# Design review of an antibody Fv against glutamine synthetase

The target was the GS beta-grasp domain of the cytosolic glutamine synthetase isozyme from Chlamydomonas reinhardtii.

Target sequence: GKICAEYVWIGGSMHDVRSKSRTLSTIPTKPEDLPHWNYDGSSTGQAPGHDSEVYLIPRSIFKDPFRGGDNILVMCDCYEPPK

Starting Fv, numbered sequentially along each chain: VH: EVQLLESGGGLVQPGGSLRLSCAASGFIFADNDISWVRQAPGKGLEWVSSIEGGNDDIYYADSVKGRFTISRDNSKNTLYLQMNSLRAEDTAVYYCARDNQRSRDGPFGMDVWGQGTTVTVSS VL: QAVLTQPASLSASPGASASLTCTLRSGINVGSRMVYWYQQKPGSPPQYLLRYLDDSYKQQGSGVPSRFSGSKDASANAGILLISGLQSEDEADYYCMIRHRGKYVFGGGTKLTVL

Modelled complex:
């Protein structure tokens, strides 16, 4: 079946932990199997100003201790392009 | 092989309705963003609507918002576009396109396109 | 004001290089945007060529020759599609696209003539 992948990253401050989730139809075994994602960086202070996107690059996979089962947490780097 | 096949186009009067379908095969439909893009005769490409895979967030171009509804049936691997209150400027070839998000290199944008289905809105 | 501006046409000789530009409206910085490129030949749907954010975050479409590449001109606020070693088969319409807050915007397209 389907699993829930919670993408987790550090926002604009060192203690600003953020996340969002999506479903996947396959269970990834390594970070390279996971799609990159994105979010609007203006809401977190990482790309201050308007109309910016921040790209989430999977780096580590952990079993999700809250949801259990085959569900995962995905620790991500944030990639912001240079101006 | 990854394929997308649009259907449901035709001739319709202004104010009328049509429902377009896009049948998908060769990939995990539910995990992918899918979009509708149209091209009026002799004109460029115009994005119409998208639905994201995995979280089902929906986006519309301002020109169609409130008149068009995108939806998907993952059990049938089919994308739909319900078009209401049609206008002459909606006349176009309508393409469905996959926005592939399952790459380690990041999203590819619209990497696979269908053949298109023609909608003509005329009195 | 158009979000993406492309010249309507461009001509170049076989074997030469062509540089197709996609200029973003003032207020949208090309440096912060993934720029996608598509090729369309008459009677056919568009085909994905590549996407370019920077040299560390880019991707070539499946089967797209390496002579197609992306870049940016920050001073012109423009994405660039570079085609080297032009061949007659490269004659087509070329569209750029960006994603902005979940919405996609296409440029008006450039007709490339190889002669």
């Amino acid at each position: 079946g389907k699993i829930c992948a919670e993408y987790v990253w550090i926002g604009g401050s060192m203690h600003d932990v953020r996340s969002k989730s999506r479903t996947l139809s396959t269970i990834p075994t390594k970070p390279e199997d996971l799609p990159h994602w994105n979010y609007d960086g203006s809401s977190t202070g990482q790309a201050p100003g308007h109309d910016s996107e921040v790209y989430l690059i999977p780096r580590s996979i952990f079993k999700d201790p809250f949801r259990g089962g085959d569900n995962i947490l995905v620790m991500c780097d944030c990639y912001e392009p240079p101006k | 092989e990854v394929q997308l096949l649009e259907s449901g186009g035709g001739l319709v009067q202004p104010g009328g309705s049509l429902r377009l379908s896009c049948a998908a095969s060769g990939f995990i439909f539910a995990d992918n963003d899918i979009s509708w893009v149209r091209q009026a005769p002799g004109k460029g490409l115009e994005w119409v609507s998208s639905i994201e895979g995995g979280n089902d967030d929906i986006y519309y171009a301002d020109s169609v918002k409130g008149r068009f509804t995108i939806s998907r049936d993952n059990s049938k691997n089919t994308l739909y576009l319900q078009m209401n209150s049609l206008r002459a400027e909606d006349t176009a070839v309508y393409y469905c396109a996959r926005d592939n998000q399952r790459s380690r290199d990041g999203p590819f944008g619209m990497d696979v396109w269908g053949q298109g289905t023609t909608v003509t809105v005329s009195s | 004001q158009a979000v993406l501006t492309q010249p309507a046409s461009l001509s170049a000789s076989p074997g030469a290089s062509a540089s197709l530009t996609c200029t973003l409206r003032s207020g949208i910085n090309v440096g912060s945007r993934m720029v996608y490129w598509y090729q369309q030949k008459p009677g056919s749907p568009p085909q994905y060529l590549l996407r370019y954010l920077d040299d560390s975050y880019k991707q070539q479409g499946s089967g797209v020759p390496s002579r197609f590449s992306g870049s940016k001109d920050a001073s012109a606020n423009a994405g660039i599609l570079l085609i080297s070693g032009l061949q007659s088969e490269d004659e087509a319409d070329y569209y750029c696209m960006i994603r902005h807050r979940g919405k996609y915007v296409f440029g008006g397209g450039t007709k490339l003539t190889v002669l």

All structures and binding effects here came from computation, not experiment.

## 1. Heavy-chain R102W+S103P

In CDR-H3, R102 only grazed target L24, D33 and P35, and S103 brushed target P35 and H36. Predicted binding was greatly improved, and this mutant became the incumbent, the base for further swaps. W102 packed against target L24, D33, L34 and P35, and P103 against target H36. The indole probably suited this largely nonpolar patch better than a charge, while proline may have stiffened the loop, but their contributions were not separated.

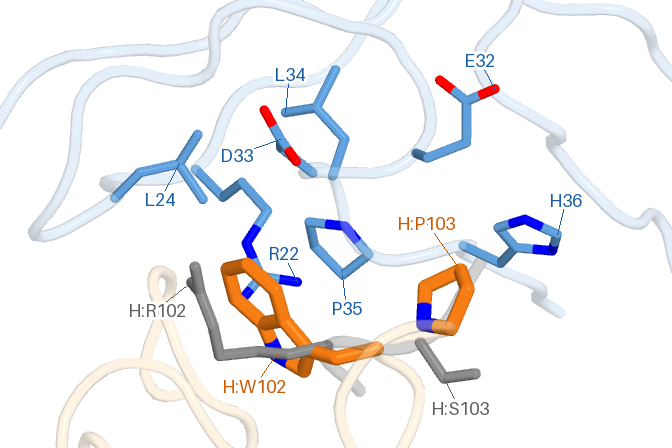
Heavy-chain R102W+S103P near target L24 and D33 to H36, with old side chains gray, new ones orange and target residues blue. The close-ups each come from a single predicted structure, whose polar contacts are dashed; the description keeps to bonds found in a majority of the models.

## 2. Heavy-chain P103I + light-chain G31F

Heavy-chain P103 rested on target H36, while light-chain G31 scarcely reached target P81. The pair was predicted to be probably harmful and was dropped. I103 still met target H36, and F31 only skimmed the target around P81 and P82. The contacts offered no clear cause, though both swaps could have altered loop shape.

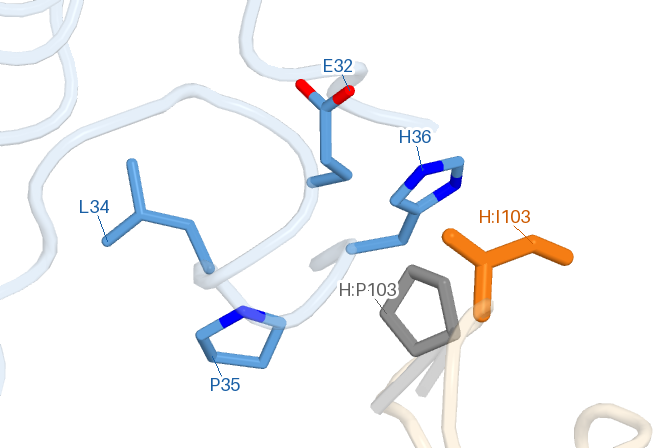
Heavy-chain P103I beside target E32, L34, P35 and H36.

## 3. Heavy-chain Q101T+W102Y

Q101 shared a backbone hydrogen bond with target H36, and W102 covered target L24, D33, L34 and P35. Predicted binding was essentially unchanged, so the incumbent stayed. T101 kept the bond, which required no particular side chain, and Y102 retained target L34 and P35. A smaller aromatic ring apparently sufficed.

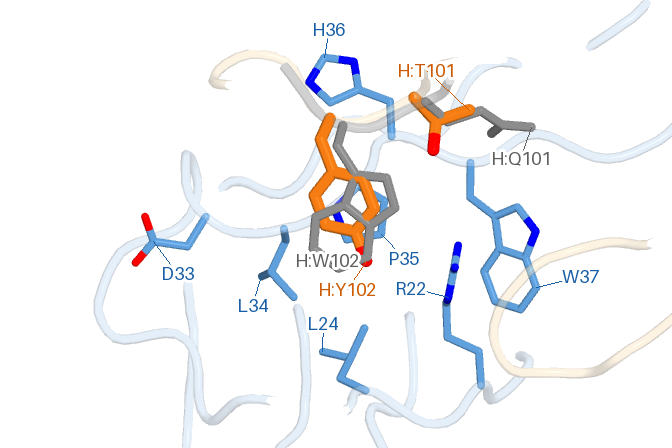
Heavy-chain Q101T+W102Y with target L24 and D33 to W37.

## 4. Heavy-chain W102M + light-chain L53M

Heavy-chain W102 occupied the patch around target L34, and light-chain L53 lay against target Y55, Y79 and P81. The mutant ranked lower, with some doubt, and was not kept. M102 held only target L34 and P35, M53 lost target P81, and light-chain D54 lost its hydrogen bond to target Y79. Thinner contact at either site could have been responsible.

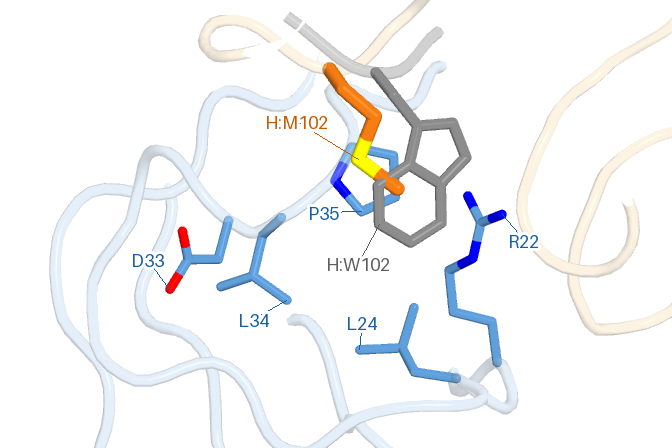
Heavy-chain W102M facing target L24, D33, L34 and P35.

## 5. Heavy-chain A30S+W102T

A30 in CDR-H1 sat just within reach of target K2 and S25, while W102 spanned target L24 and D33 to P35. These swaps were predicted to impair binding and were discarded. S30 hydrogen-bonded to target K2 and S25, but T102 lost target L24 and P35. The new polar bonds seemingly could not offset the missing ring.

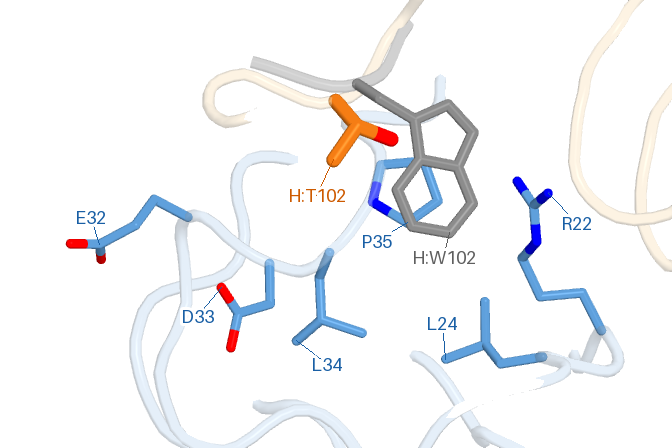
Heavy-chain W102T near target L24, D33, L34 and P35.

## 6. Heavy-chain Q101Y + light-chain R99H

Heavy-chain Q101 bonded to the backbone of target H36. Light-chain R99, in CDR-L3, hydrogen-bonded to target N38 and leaned on target E53. Predicted binding was sharply reduced, and the incumbent stood. H99 hydrogen-bonded to target E53, but Y101 made no lasting contact and heavy-chain P103 left target H36. CDR-H3 had probably shifted, though either swap might have caused the decline.

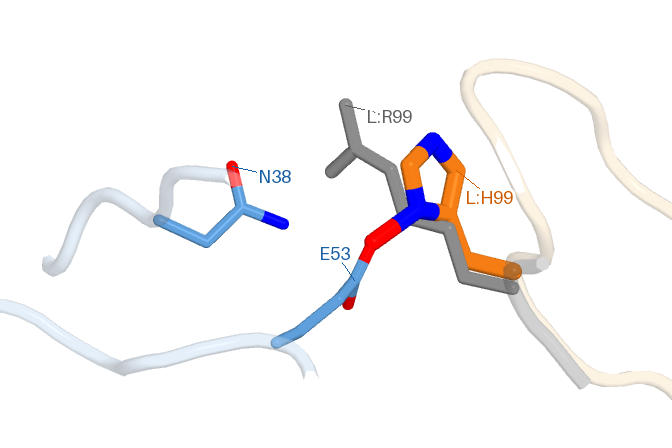
Light-chain R99H beside target N38 and E53.

## 7. Heavy-chain D31H + light-chain Y57L

Heavy-chain D31 hydrogen-bonded to target R22 through its backbone and to both backbone and side chain of target S25, and also touched target L24. Light-chain Y57 lay on target Y55, I57 and Y79. The combination was predicted to be deleterious and was rejected. Light-chain L57 kept the same partners, whereas H31 had just a hydrogen bond to target S25 and contact with target T26. The compact aspartate plausibly fitted this polar network better.

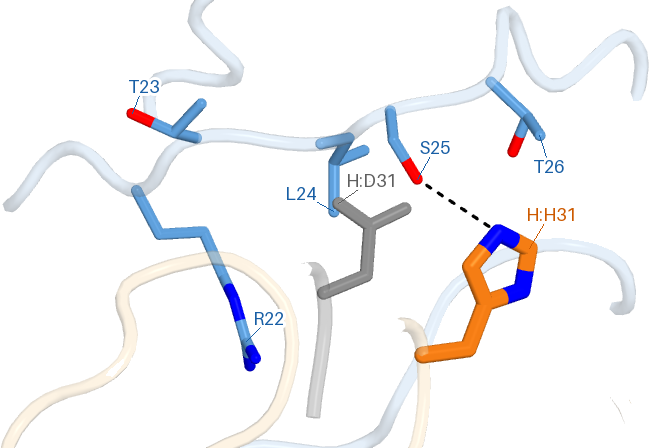
Heavy-chain D31H along target R22 to T26.

## 8. Heavy-chain Q101T+W102T

Q101 paired with the backbone of target H36, next to W102 on the target's L24, L34 and P35 patch. This mutant ranked lower and was set aside. T101 lost the backbone bond, and T102 had no stable partner. Mutant 3 differed only in having tyrosine at 102, so threonine there was probably too small to seat the loop.

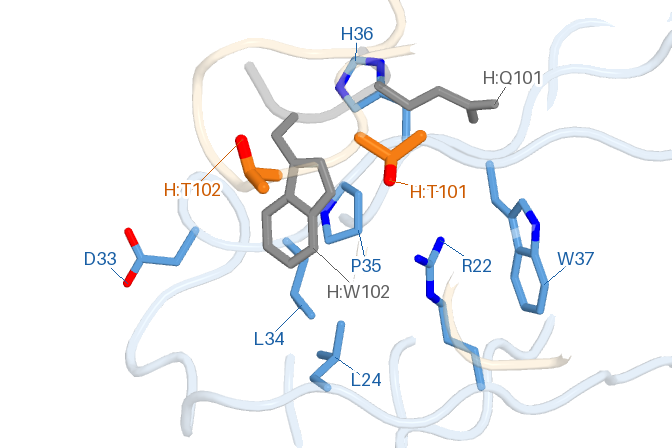
Heavy-chain Q101T+W102T with target L24 and D33 to W37.

## 9. Light-chain R33K+M34S

In CDR-L1, R33 engaged target D51 through a salt bridge, a hydrogen bond and packing, while M34 rested on target Y55. The swaps were predicted to be neutral and were not adopted. K33 preserved the salt bridge, and S34 hydrogen-bonded to target Y55. Conserved charge and a new polar bond may have balanced the lost packing.

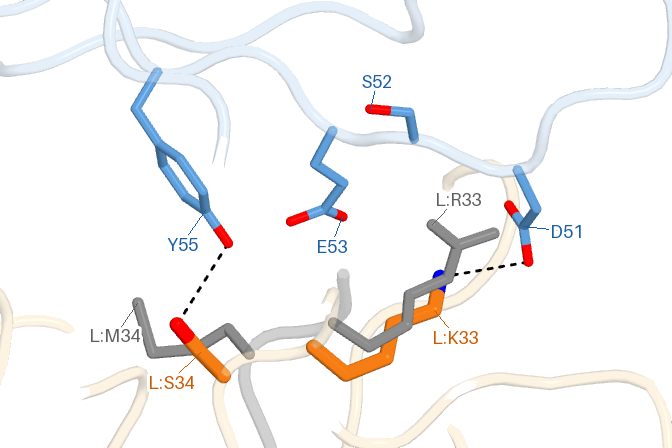
Light-chain R33K+M34S near target D51, S52, E53 and Y55.

## 10. Heavy-chain W102M + light-chain M34W

Heavy-chain W102 covered target L24 and D33 to P35, and light-chain M34 touched target Y55. With predicted binding about unchanged, the incumbent remained. M102 kept only target P35, while W34 packed against target Y55 and bonded to it through the backbone. Either methionine was an adequate nonpolar substitute or the light-chain swap masked its cost.

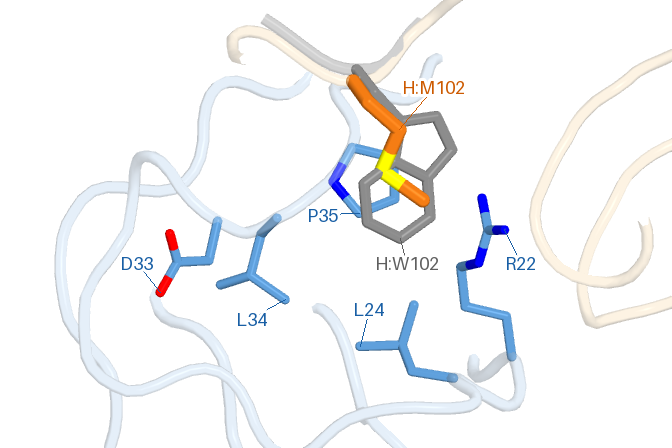
Heavy-chain W102M beside target L24, D33, L34 and P35.

## 11. Light-chain S32G+Y57F

S32 in CDR-L1 contacted target S52, and Y57 in CDR-L2 sat against target Y55, I57 and Y79. The pair was predicted to be beneficial, and the mutant became the incumbent. F57 kept the same partners, suggesting that the hydroxyl was dispensable on this hydrophobic surface. G32 only brushed target D51 and P81. No new contact explained the gain, although glycine may have let its loop relax.

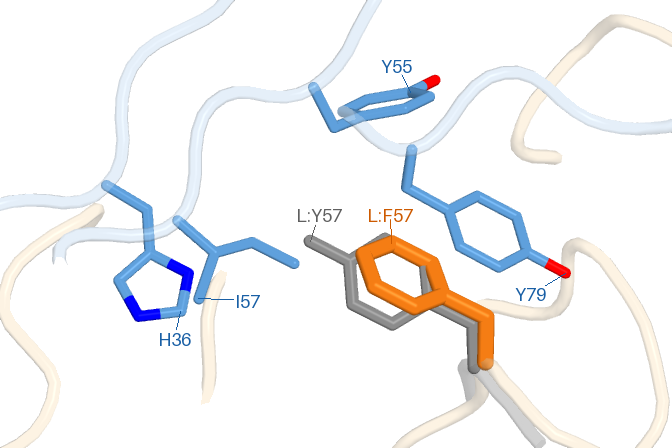
Light-chain Y57F among target H36, Y55, I57 and Y79.

## 12. Heavy-chain R104K + light-chain R101K

Heavy-chain R104 formed a salt bridge with target D33, touched target E32 and lay near the like charge of target K30. Light-chain R101 had no steady partner. The swaps were predicted to be harmless but brought no gain, so neither was kept. K104 grazed target E32 and D33, and K101 grazed target D40. Retaining the charges probably limited the effect.

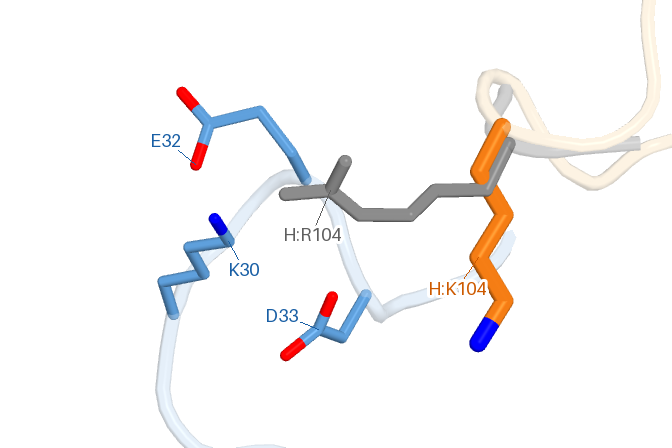
Heavy-chain R104K near target K30, E32 and D33.

## 13. Heavy-chain Q101W+R104K

Q101 offered only its backbone bond to target H36, while R104 engaged target E32 and D33. The mutant ranked higher and took over as incumbent. W101 kept the bond and added packing against target H36, W37, N38 and Y55, although heavy-chain N55 lost its bonds to target S21 and T23. K104 reproduced arginine's contacts. The added aromatic packing was the likelier source of the gain, but Q101W was not tested alone.

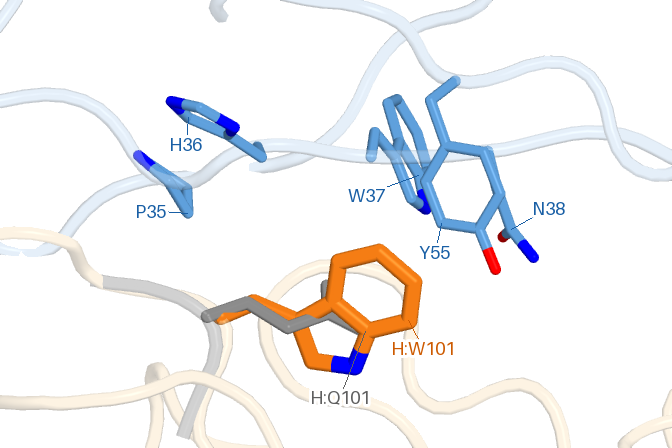
Heavy-chain Q101W with target H36, W37, N38 and Y55.

## 14. Heavy-chain W101G+F108L

W101 lay across target H36, W37, N38 and Y55, and F108 also touched target H36. The swaps were predicted to be strongly deleterious and were abandoned. G101 retained only the backbone bond, while L108 still reached target H36. Heavy-chain N55 regained its bonds, which apparently could not replace the aromatic packing. Glycine may also have loosened CDR-H3.

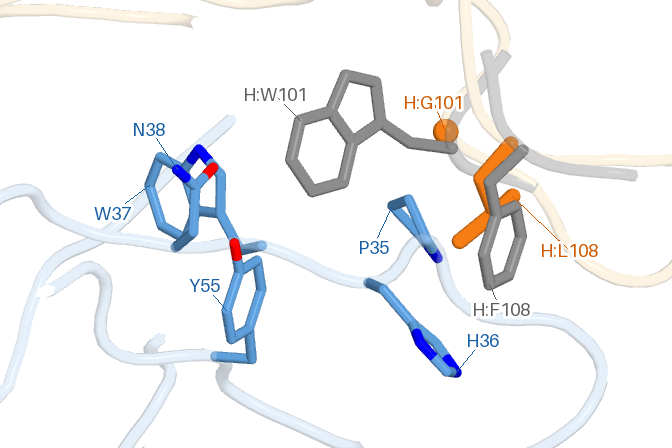
Heavy-chain W101G+F108L near target P35 to N38 and Y55.

## 15. Heavy-chain W101N + light-chain L53I

Heavy-chain W101 bridged target H36 to N38 and Y55, and light-chain L53 met target Y55, Y79 and P81. Predicted binding was probably reduced, leaving the incumbent in place. N101 kept just the backbone bond, and I53 held target Y79 and P81. Both positions thus let go of target Y55, a plausible cost.

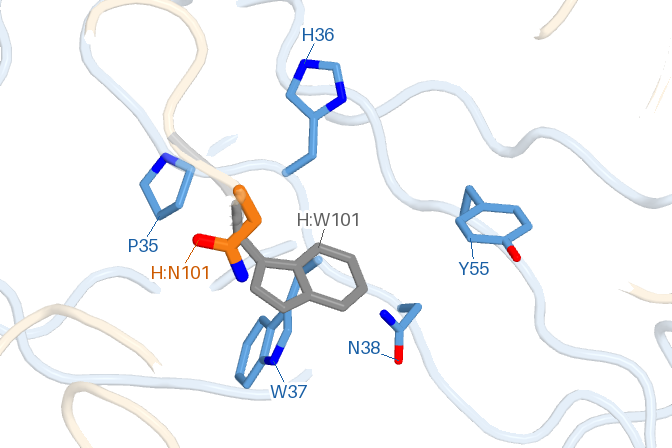
Heavy-chain W101N beside target H36, W37, N38 and Y55.

## 16. Heavy-chain W102D + light-chain R99F

Heavy-chain W102 rested on target L24, L34 and P35, whereas light-chain R99 now only skirted target N38, E53 and Y55. The mutant ranked far lower and was dropped. It could not be placed reliably on the target, so its contacts were unknown. A carboxylate would be expected to suit the nonpolar patch poorly, but R99F may have contributed.

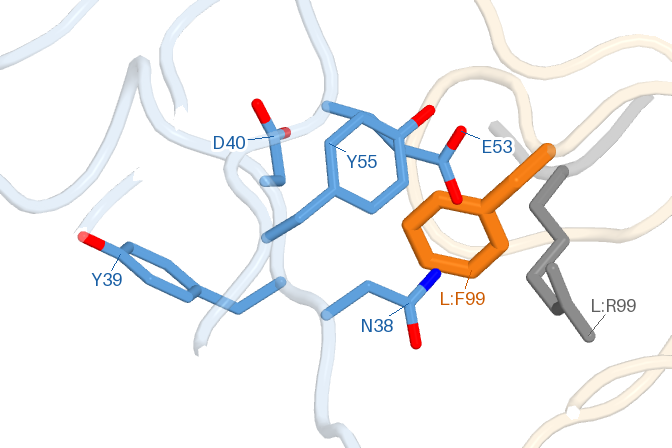
Light-chain R99F with target N38, D40, E53 and Y55.

## 17. Heavy-chain N55E + light-chain G27S

Heavy-chain N55 in CDR-H2 lightly touched target S21, R22 and W37, and light-chain G27 had no persistent contact. The pair was predicted to impair binding severely and was not retained. No dependable bound arrangement emerged, so contacts could not explain the result. Asparagine and glycine often support unusual backbone turns, which either swap might have disturbed.

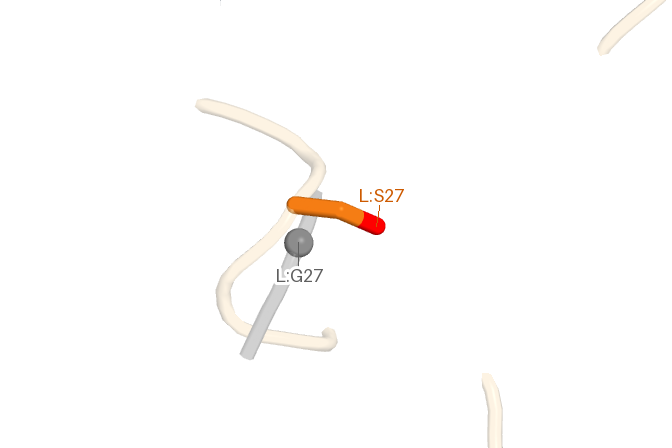
Light-chain G27S, with no target residue near enough to draw.

## 18. Heavy-chain W102K + light-chain R101N

Heavy-chain W102 covered target L24, L34 and P35, and the backbone of light-chain R101 hydrogen-bonded to target D40. The swaps were predicted to be very harmful, and the incumbent held. K102 kept only target P35, N101 merely grazed target D51, and heavy-chain W101 lost target W37, N38 and Y55. A charge on the nonpolar patch may have unseated the neighboring tryptophan.

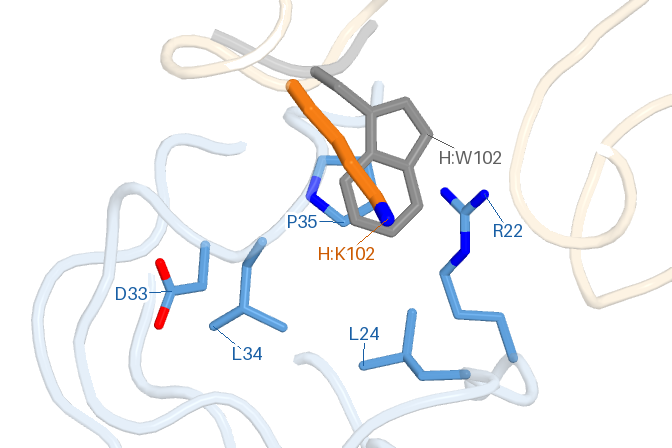
Heavy-chain W102K facing target L24, D33, L34 and P35.

## The final design and what the predictions favored

Mutant 13 was the best overall and ranked far higher than the start. It carried heavy-chain Q101W+R102W+S103P+R104K and light-chain S32G+Y57F, and its interface was modelled with confidence.

Final Fv: VH: EVQLLESGGGLVQPGGSLRLSCAASGFIFADNDISWVRQAPGKGLEWVSSIEGGNDDIYYADSVKGRFTISRDNSKNTLYLQMNSLRAEDTAVYYCARDNWWPKDGPFGMDVWGQGTTVTVSS VL: QAVLTQPASLSASPGASASLTCTLRSGINVGGRMVYWYQQKPGSPPQYLLRYLDDSFKQQGSGVPSRFSGSKDASANAGILLISGLQSEDEADYYCMIRHRGKYVFGGGTKLTVL

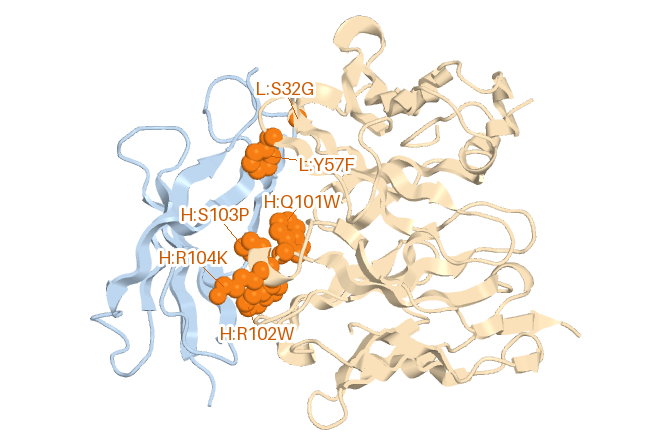
The final complex, with the target pale blue, the binder pale orange and side chains that differ from the start as orange spheres.

The predictions favored an aromatic CDR-H3. Heavy-chain 101 did best as tryptophan, reaching target H36 to N38 and Y55 while keeping its backbone bond, an arrangement tyrosine did not reproduce. Heavy-chain 102 suited a large, uncharged side chain against target L24, L34 and P35, with tyrosine and possibly methionine as alternatives to tryptophan. Heavy-chain P103 and F108 rested on target H36, and either lysine or arginine at heavy-chain 104 paired with target D33.

Around that core, the favored design kept heavy-chain D31 bonded to target S25, and hydrophobic light-chain L53 and F57 on target Y55 and Y79. Light-chain D54 hydrogen-bonded to target Y79, light-chain G32 to the backbone of target E53, and light-chain R33 formed a salt bridge with target D40.

The predictions disfavored charge or threonine at heavy-chain 102, glycine and probably asparagine at heavy-chain 101, and the mutant that disrupted the heavy-chain D31 network. They also argued against assuming that residues with little contact, such as heavy-chain N55 and light-chain G27, were free to vary. Because every mutant paired two swaps, most of these single-position preferences remained inferences.